Interviewer: The target is a DUF6894 domain-containing protein from Bradyrhizobium: MPRYFFHISDSSSLDDAGTELPDIAAARAEAVQMSGQIIKQGSMGNLWKDIPWEMKVTDGPLPHGRTLFVLRFTALQSEPPS

The starting nanobody, numbered sequentially along its chain, is: QVQLVESGGGLVQPRGSLRLSCAASGFTSEILRVSWYRQAPGKEREMVSTIGWATGSTNYSDSVKGRFTISRDNAKNTVYLHMNSLKPEDTAVYYCNAFTFGGNPWGQGTQVTVSS

Predicted starting complex, target first:
């Protein structure tokens, strides 16, 4: 069963353990689930108070793993009229 | 910050059993997964088992499959490693590690010694 590694753009949050999942569709679903948990909690992943971040998913631990896909999260607020 | 404290290590006979605990404190809502690692003298630290904090999904290294079980008590913010059928080659310092949005903190480790 393939193993997928879910890294958060802050370099201090690299995934060395990984998760066994049946395929890349399952890896995409897991990445969405984890990212949603981070955004929902709001304390560290609050897009209105924190910088933009991304989740990079690889097929091995860095630096040796190849990037399979990236989820990027940002919030943009329109400037109010003057 | 998340802080982790391991406990439950000790001296045990071959084929014996032991339960390790990893108590998490601080910003525990930021935890995404908890893993157990071990490091034997003169060897590199290796992953033993992993559990998803919210999902409960588990993974095991081949060397411990069928013998070790990882679990979580949500009410106590504690992850357990139930070790059965212990062998001398399981002798190591066992560390827990949290994967969080803001970092990957480690515990101090707990010694497990399996000797006849």
């Amino acid at each position: 069963m393939p193993r997928y590694f879910f890294h958060i753009s802050d370099s201090s949050s690299l995934d060395d353990a990984g998760t066994e999942l049946p395929d890349i569709a399952a890896a995409r679903a897991e990445a969405v689930q984890m990212s949603g948990q981070i955004i929902k909690q709001g304390s560290m992943g609050n897009l209105w108070k924190d910088i933009p971040w991304e989740m990079k998913v690889t097929d091995g631990p860095l630096p040796h793993g190849r990037t399979l896909f990236v989820l990027r999260f940002t919030a943009l607020q329109s400037e109010p009229p003057s | 910050q998340v802080q982790l404290v391991e406990s439950g290590g000790g001296l045990v006979q071959p084929r014996g059993s032991l339960r390790l605990s990893c108590a998490a404190s601080g910003f525990t809502s930021e935890i995404l997964r908890v893993s157990w690692y071990r490091q034997a003298p003169g060897k590199e630290r290796e992953m033993v088992s992993t559990i998803g904090w919210a999902t409960g999904s588990t993974n095991y290294s081949d060397s411990v499959k069928g013998r070790f079980t990882i679990s979580r008590d949500n009410a106590k913010n504690t992850v357990y490693l139930h070790m059965n059928s212990l062998k001398p080659e399981d002798t190591a310092v066992y560390y827990c590690n949290a994967f969080t949005f803001g970092g990957n903190p480690w515990g101090q480790g707990t010694q497990v010694t399996v000797s006849s």

Designer: All structures and binding effects here are model predictions, not experimental findings.

Interviewer: Is binding better after R33V/G103Q in the nanobody, or not?

Designer: It's predicted to be worse, so the starting design remains the incumbent. In CDR1, Arg33 forms a salt bridge with target Asp15 and hydrogen bonds to Thr19 and the Gly18 backbone. Valine's side chain can do none of that, a plausible cause, but the mutant cannot be placed reliably and Gln103 may contribute.

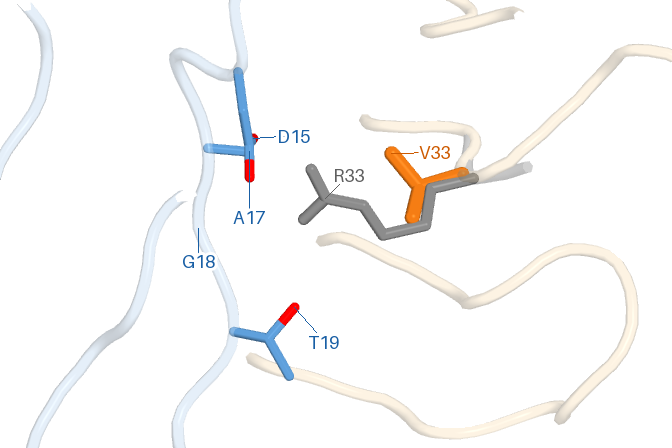
R33V overlaid on the incumbent's pose, with the old side chain gray, the new one orange, and target Asp15, Gly18 and Thr19 blue. Dashes in these pictures mark polar contacts in a single prediction; a bond that most other predictions lack is treated as absent in the text.

Interviewer: Would I31L/G103S be expected to raise or lower binding?

Designer: Neither, most likely, and the incumbent stays. Binder positions 31 and 103 keep their hydrogen bonds to target Gln37 and Ser13, respectively. Both bond through their backbones, which may explain the tolerance.

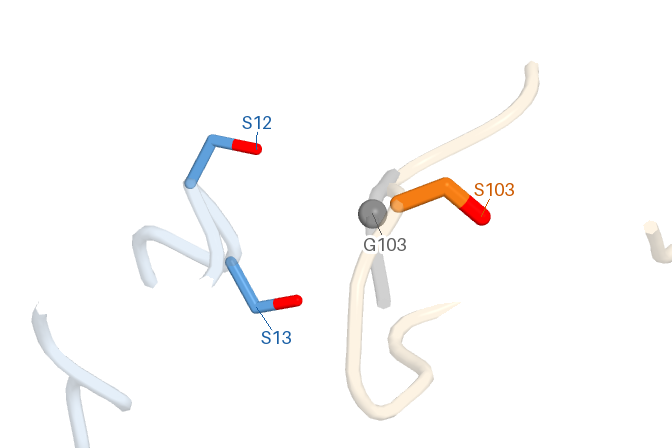
G103S beside target Ser12 and Ser13.

Interviewer: What happens to affinity with E30S/S57I?

Designer: Predicted affinity rises, and this becomes the incumbent. In CDR2, Ser57 has no lasting partner, whereas Ile57 rests against target Leu21, a good hydrophobic match. Binder position 30 gives up target Ser43 and Met44 and only grazes Gln41, while binder Phe27 picks up Met44. Either mutation could supply the gain.

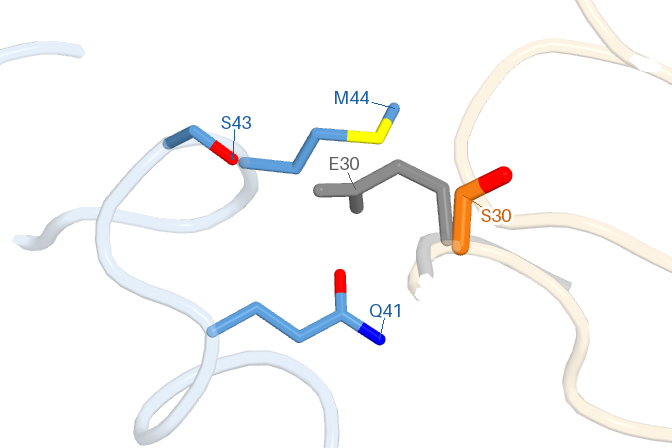
E30S with target Gln41, Ser43 and Met44.

Interviewer: Is R33T/G103D enhancing, neutral or detrimental?

Designer: Strongly detrimental in the prediction, so neither is kept. Threonine is too short and uncharged to replace the binder's Arg33 salt bridge, and Asp103 adds negative charge near an already acidic target loop. That is inference, since no dependable bound structure emerges.

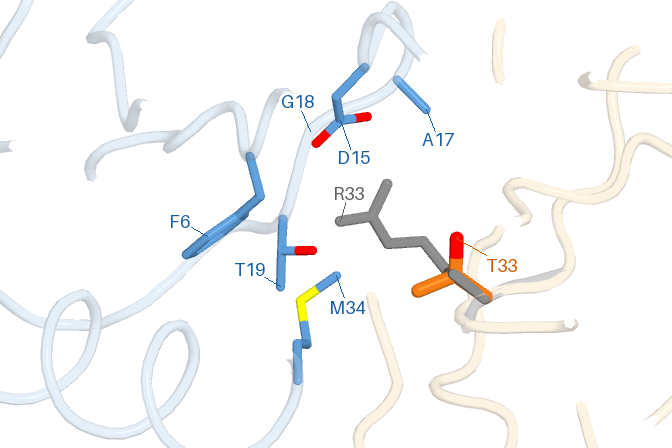
R33T overlaid on the incumbent's pose, near target Asp15, Gly18 and Thr19.

Interviewer: Is binding better after R33K/A54V?

Designer: Better, yes, as modelled, and both carry forward. Lys33 preserves the salt bridge to target Asp15 and hydrogen bonds to Thr19 and the Gly18 backbone. Val54, like the alanine, brushes target Gln37, and now Gln33 too. In the binder's framework, Tyr37 gains a hydrogen bond to target Asp16 and Met47 meets Ala17. Perhaps the slimmer lysine lets that loop settle closer, though its effect isn't isolated.

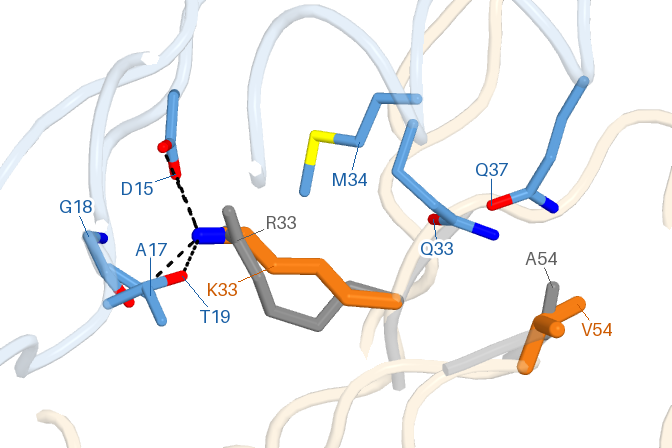
R33K/A54V with target Asp15, Gly18, Thr19, Gln33 and Gln37.

Interviewer: Would N59R/F101Y raise or lower binding?

Designer: It's expected to lower it sharply, so the incumbent stands. Binder Asn59 lies against target Glu20, and Phe101 in CDR3 sits among target Ile8, Ile38, Met44, Gly45 and Trp53. A hydroxyl may suit that greasy pocket poorly, or arginine may be too bulky at 59. Without a trustworthy pose, I can't say which.

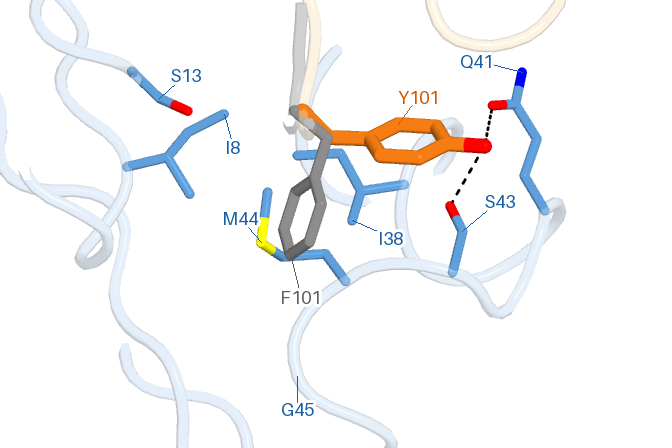
F101Y with target Ile8, Ile38, Met44 and Gly45.

Interviewer: What does F101G/G102F do to affinity?

Designer: Computed affinity holds steady, and the pair isn't adopted. Gly101 only skims the pocket the ring filled, Phe102 makes glancing contact with target Ser12 and Ser13, and binder Phe27 leaves target Ser43 and Met44. The contacts don't explain why so much lost packing costs so little.

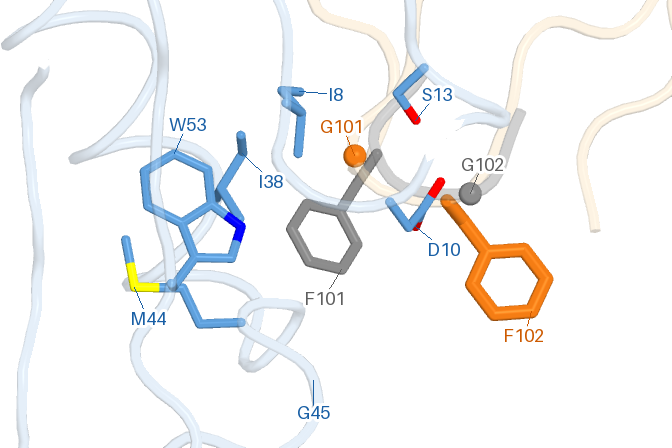
F101G/G102F with target Ile8, Ser13, Ile38, Met44 and Trp53.

Interviewer: How would you classify T55S/F101A?

Designer: Enhancing, by prediction, making it the new incumbent. Ala101 sheds most of the ring's contacts but still touches target Ile38 and keeps a backbone hydrogen bond to Ser13. Ser55 sits more loosely against target Gln33 than threonine does, and the backbone of binder Ser29 gains a bond to target Gln41. Smaller side chains may let the loops seat differently, but neither mutation can be credited alone.

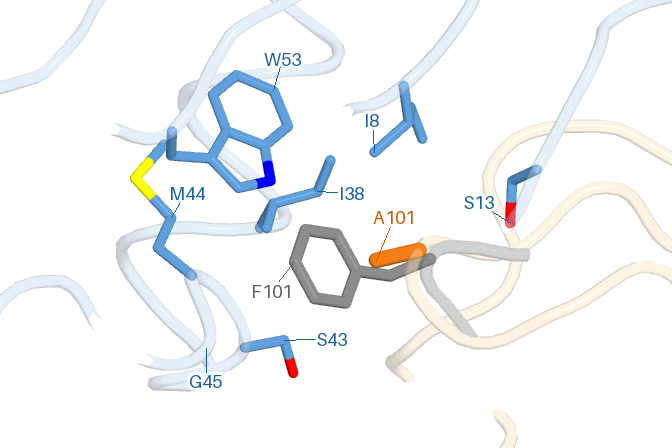
F101A with target Ile8, Ser13, Ile38 and Met44.

Interviewer: Does K33R/I57T make binding better, or not?

Designer: No, it's modelled as worse, so Lys33 and Ile57 stay. Arginine still pairs with target Asp15, but Thr57 loses target Leu21. Binder Tyr37, Met47 and Lys65 also let go of target Asp16, Ala17 and Glu20, respectively. The Tyr37 and Met47 contacts arrive with lysine and leave with it, suggesting that shape matters at 33 as well as charge.

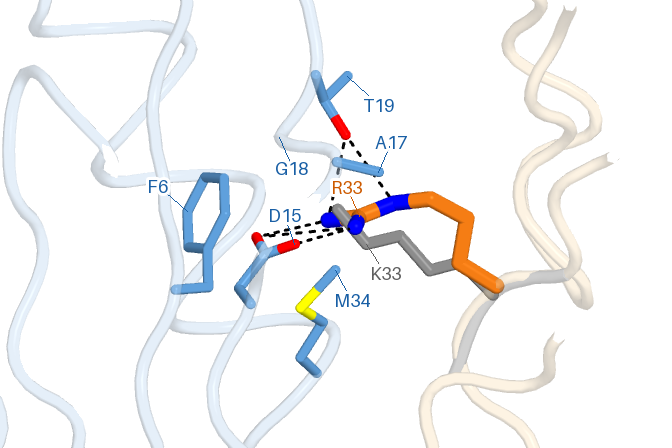
K33R with target Asp15, Ala17, Gly18 and Thr19.

Interviewer: Should we expect T100I/A101V to raise or lower binding?

Designer: Lower it, the prediction says, and both are dropped. Ile100 retains threonine's backbone bond to target Ser13. Val101 reaches target Ser43 as well as Ile38, but its Ser13 bond passes to binder Gly102. Neighbouring branched side chains may strain the loop, though the contacts show no clear cause.

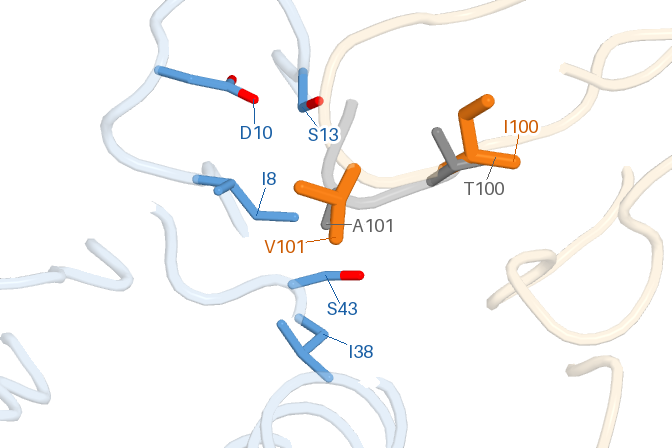
T100I/A101V with target Ile8, Ser13, Ile38 and Ser43.

Interviewer: What happens to affinity when S29D/G102F is introduced?

Designer: Predicted affinity stays level, leaving the incumbent in place. Asp29 loses serine's backbone bond to target Gln41, and binder Ala101 loses its bond to target Ser13. Phe102 adds packing against target Ser43, which may compensate.

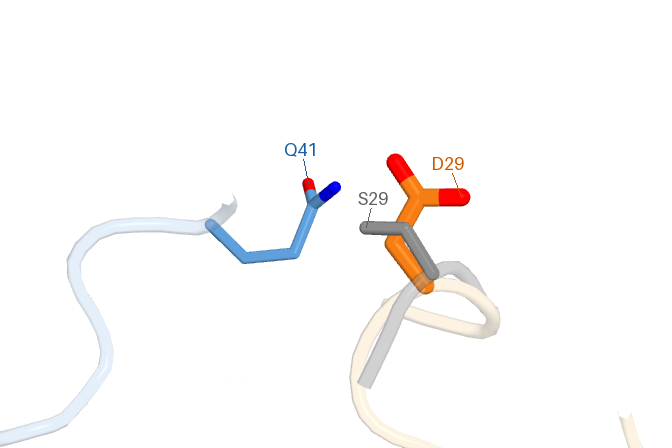
S29D beside target Gln41.

Interviewer: Enhancing, neutral or detrimental: which is I57K/G103R?

Designer: Detrimental, as computed, so it's set aside. Lys57 still lies on target Leu21 but loses Thr19 and brings a charge to a hydrophobic contact. Arg103 lacks glycine's backbone bond to target Ser13. Binder Tyr37 and Asn104 also lose hydrogen bonds to target Asp16 and Leu14, suggesting a looser fit along that loop.

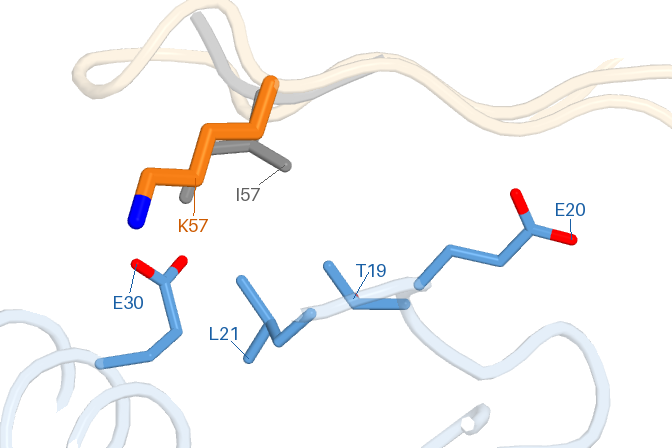
I57K with target Thr19, Glu20, Leu21 and Glu30.

Interviewer: Is binding better after S30H/T100Q?

Designer: Not better; it's predicted to be about the same, and neither is retained. His30 leans on target Gln41, which serine only grazes, for no evident benefit. Gln100 keeps the backbone bond to target Ser13, while the adjacent Ser13 bond shifts from binder Ala101 to Gly102.

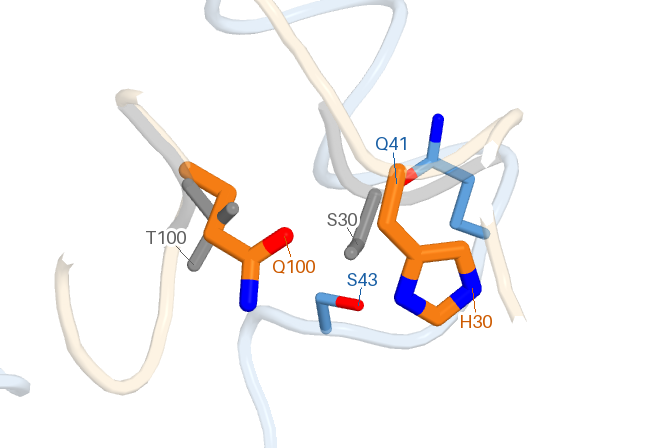
S30H/T100Q with target Gln41 and Ser43.

Interviewer: Relative to the incumbent, would G52S/W53S raise or lower binding?

Designer: It's expected to raise it, and this mutant takes over. Ser52 offers a hydroxyl that glycine lacks and hydrogen bonds to Glu30 on the target's helix. Binder position 53 has no stable contact before or after, though removing its bulk may help CDR2 settle. Binder Val54 now meets target Met34, and binder Ser29 and Tyr37 add bonds to target Gln41 and Ala17, while the Lys65 salt bridge goes. The two mutations' shares can't be separated.

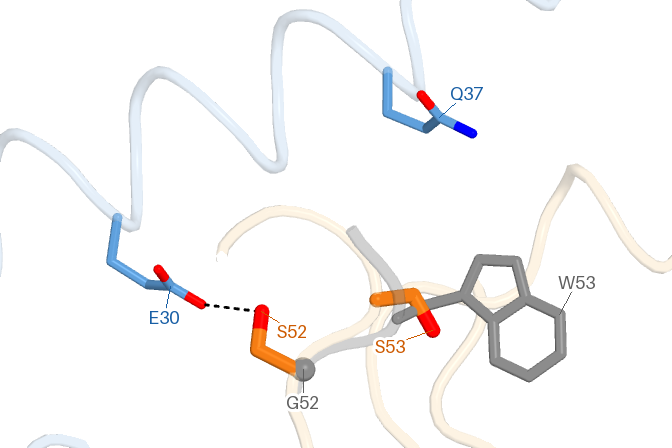
G52S/W53S with target Glu30 and Gln37.

Interviewer: How does affinity respond to S29R/G103K?

Designer: Modelled affinity holds steady, so the incumbent remains. Arg29 keeps the backbone bonds to target Gln37 and Gln41 but loses serine's side-chain bond to Gln41. Binder positions 101 and 103 both lose their bonds to target Ser13. Why these losses carry no clear penalty is not apparent.

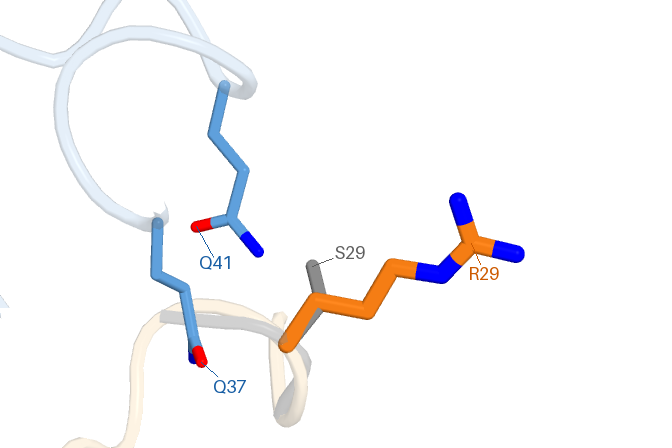
S29R with target Gln37 and Gln41.

Interviewer: How would you classify S29N/I57L?

Designer: Detrimental in the prediction, so neither is kept. Asn29 retains only the backbone bonds to target Gln37 and Gln41, and Leu57 scarcely reaches target Leu21, where isoleucine fits closely. Since the Arg29 mutant tolerates the same loss at 29, I suspect the altered branching at 57, but that isn't isolated.

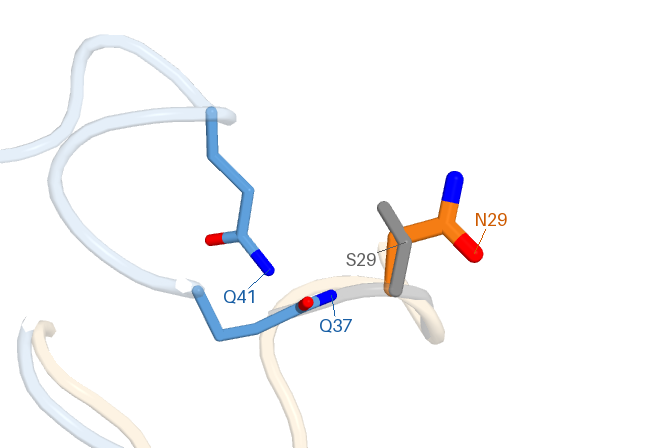
S29N with target Gln37 and Gln41.

Interviewer: Which design is best overall?

Designer: The one carrying E30S/R33K/G52S/W53S/A54V/T55S/S57I/F101A. It is predicted to bind far better than the start, with a confidently modelled interface.

Its sequence is: QVQLVESGGGLVQPRGSLRLSCAASGFTSSILKVSWYRQAPGKEREMVSTISSVSGITNYSDSVKGRFTISRDNAKNTVYLHMNSLKPEDTAVYYCNAFTAGGNPWGQGTQVTVSS

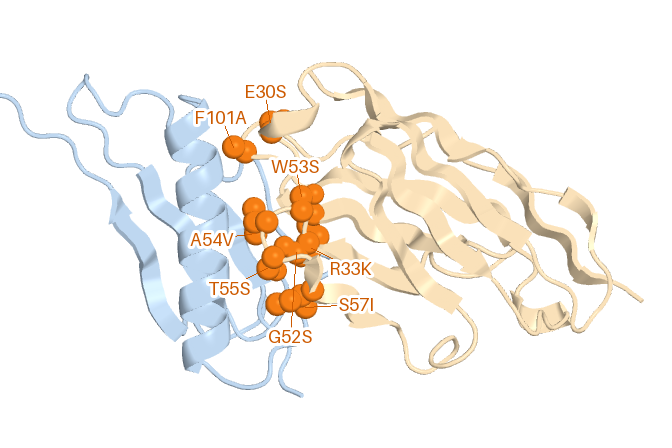
The whole final complex, with the target pale blue, the binder pale orange and side chains that differ from the start as orange spheres.

Interviewer: What does this target want from a binder?

Designer: The predictions favor a close fit along the target loop from Ser13 to Leu21. That means a positive side chain at binder position 33, preferably lysine, facing target Asp15, and isoleucine at 57 against target Leu21. Binder Tyr37, Met47 and Asn59 support the same stretch. In CDR3, Phe99 supplies aromatic packing, the nearby backbone bonds to target Ser13, and alanine suffices at 101.

On the target's helix, they favor small hydroxyl side chains at binder 52 and 55 for target Glu30, hydrophobic Leu32 and Val54 against target Met34, and backbone bonds from position 29 to target Gln37 and Gln41.

They argue against removing the charge at 33, replacing Ile57 with threonine, lysine or even leucine, and introducing N59R/F101Y or T100I/A101V. Because every mutant pairs two mutations, each single-position preference remains an inference.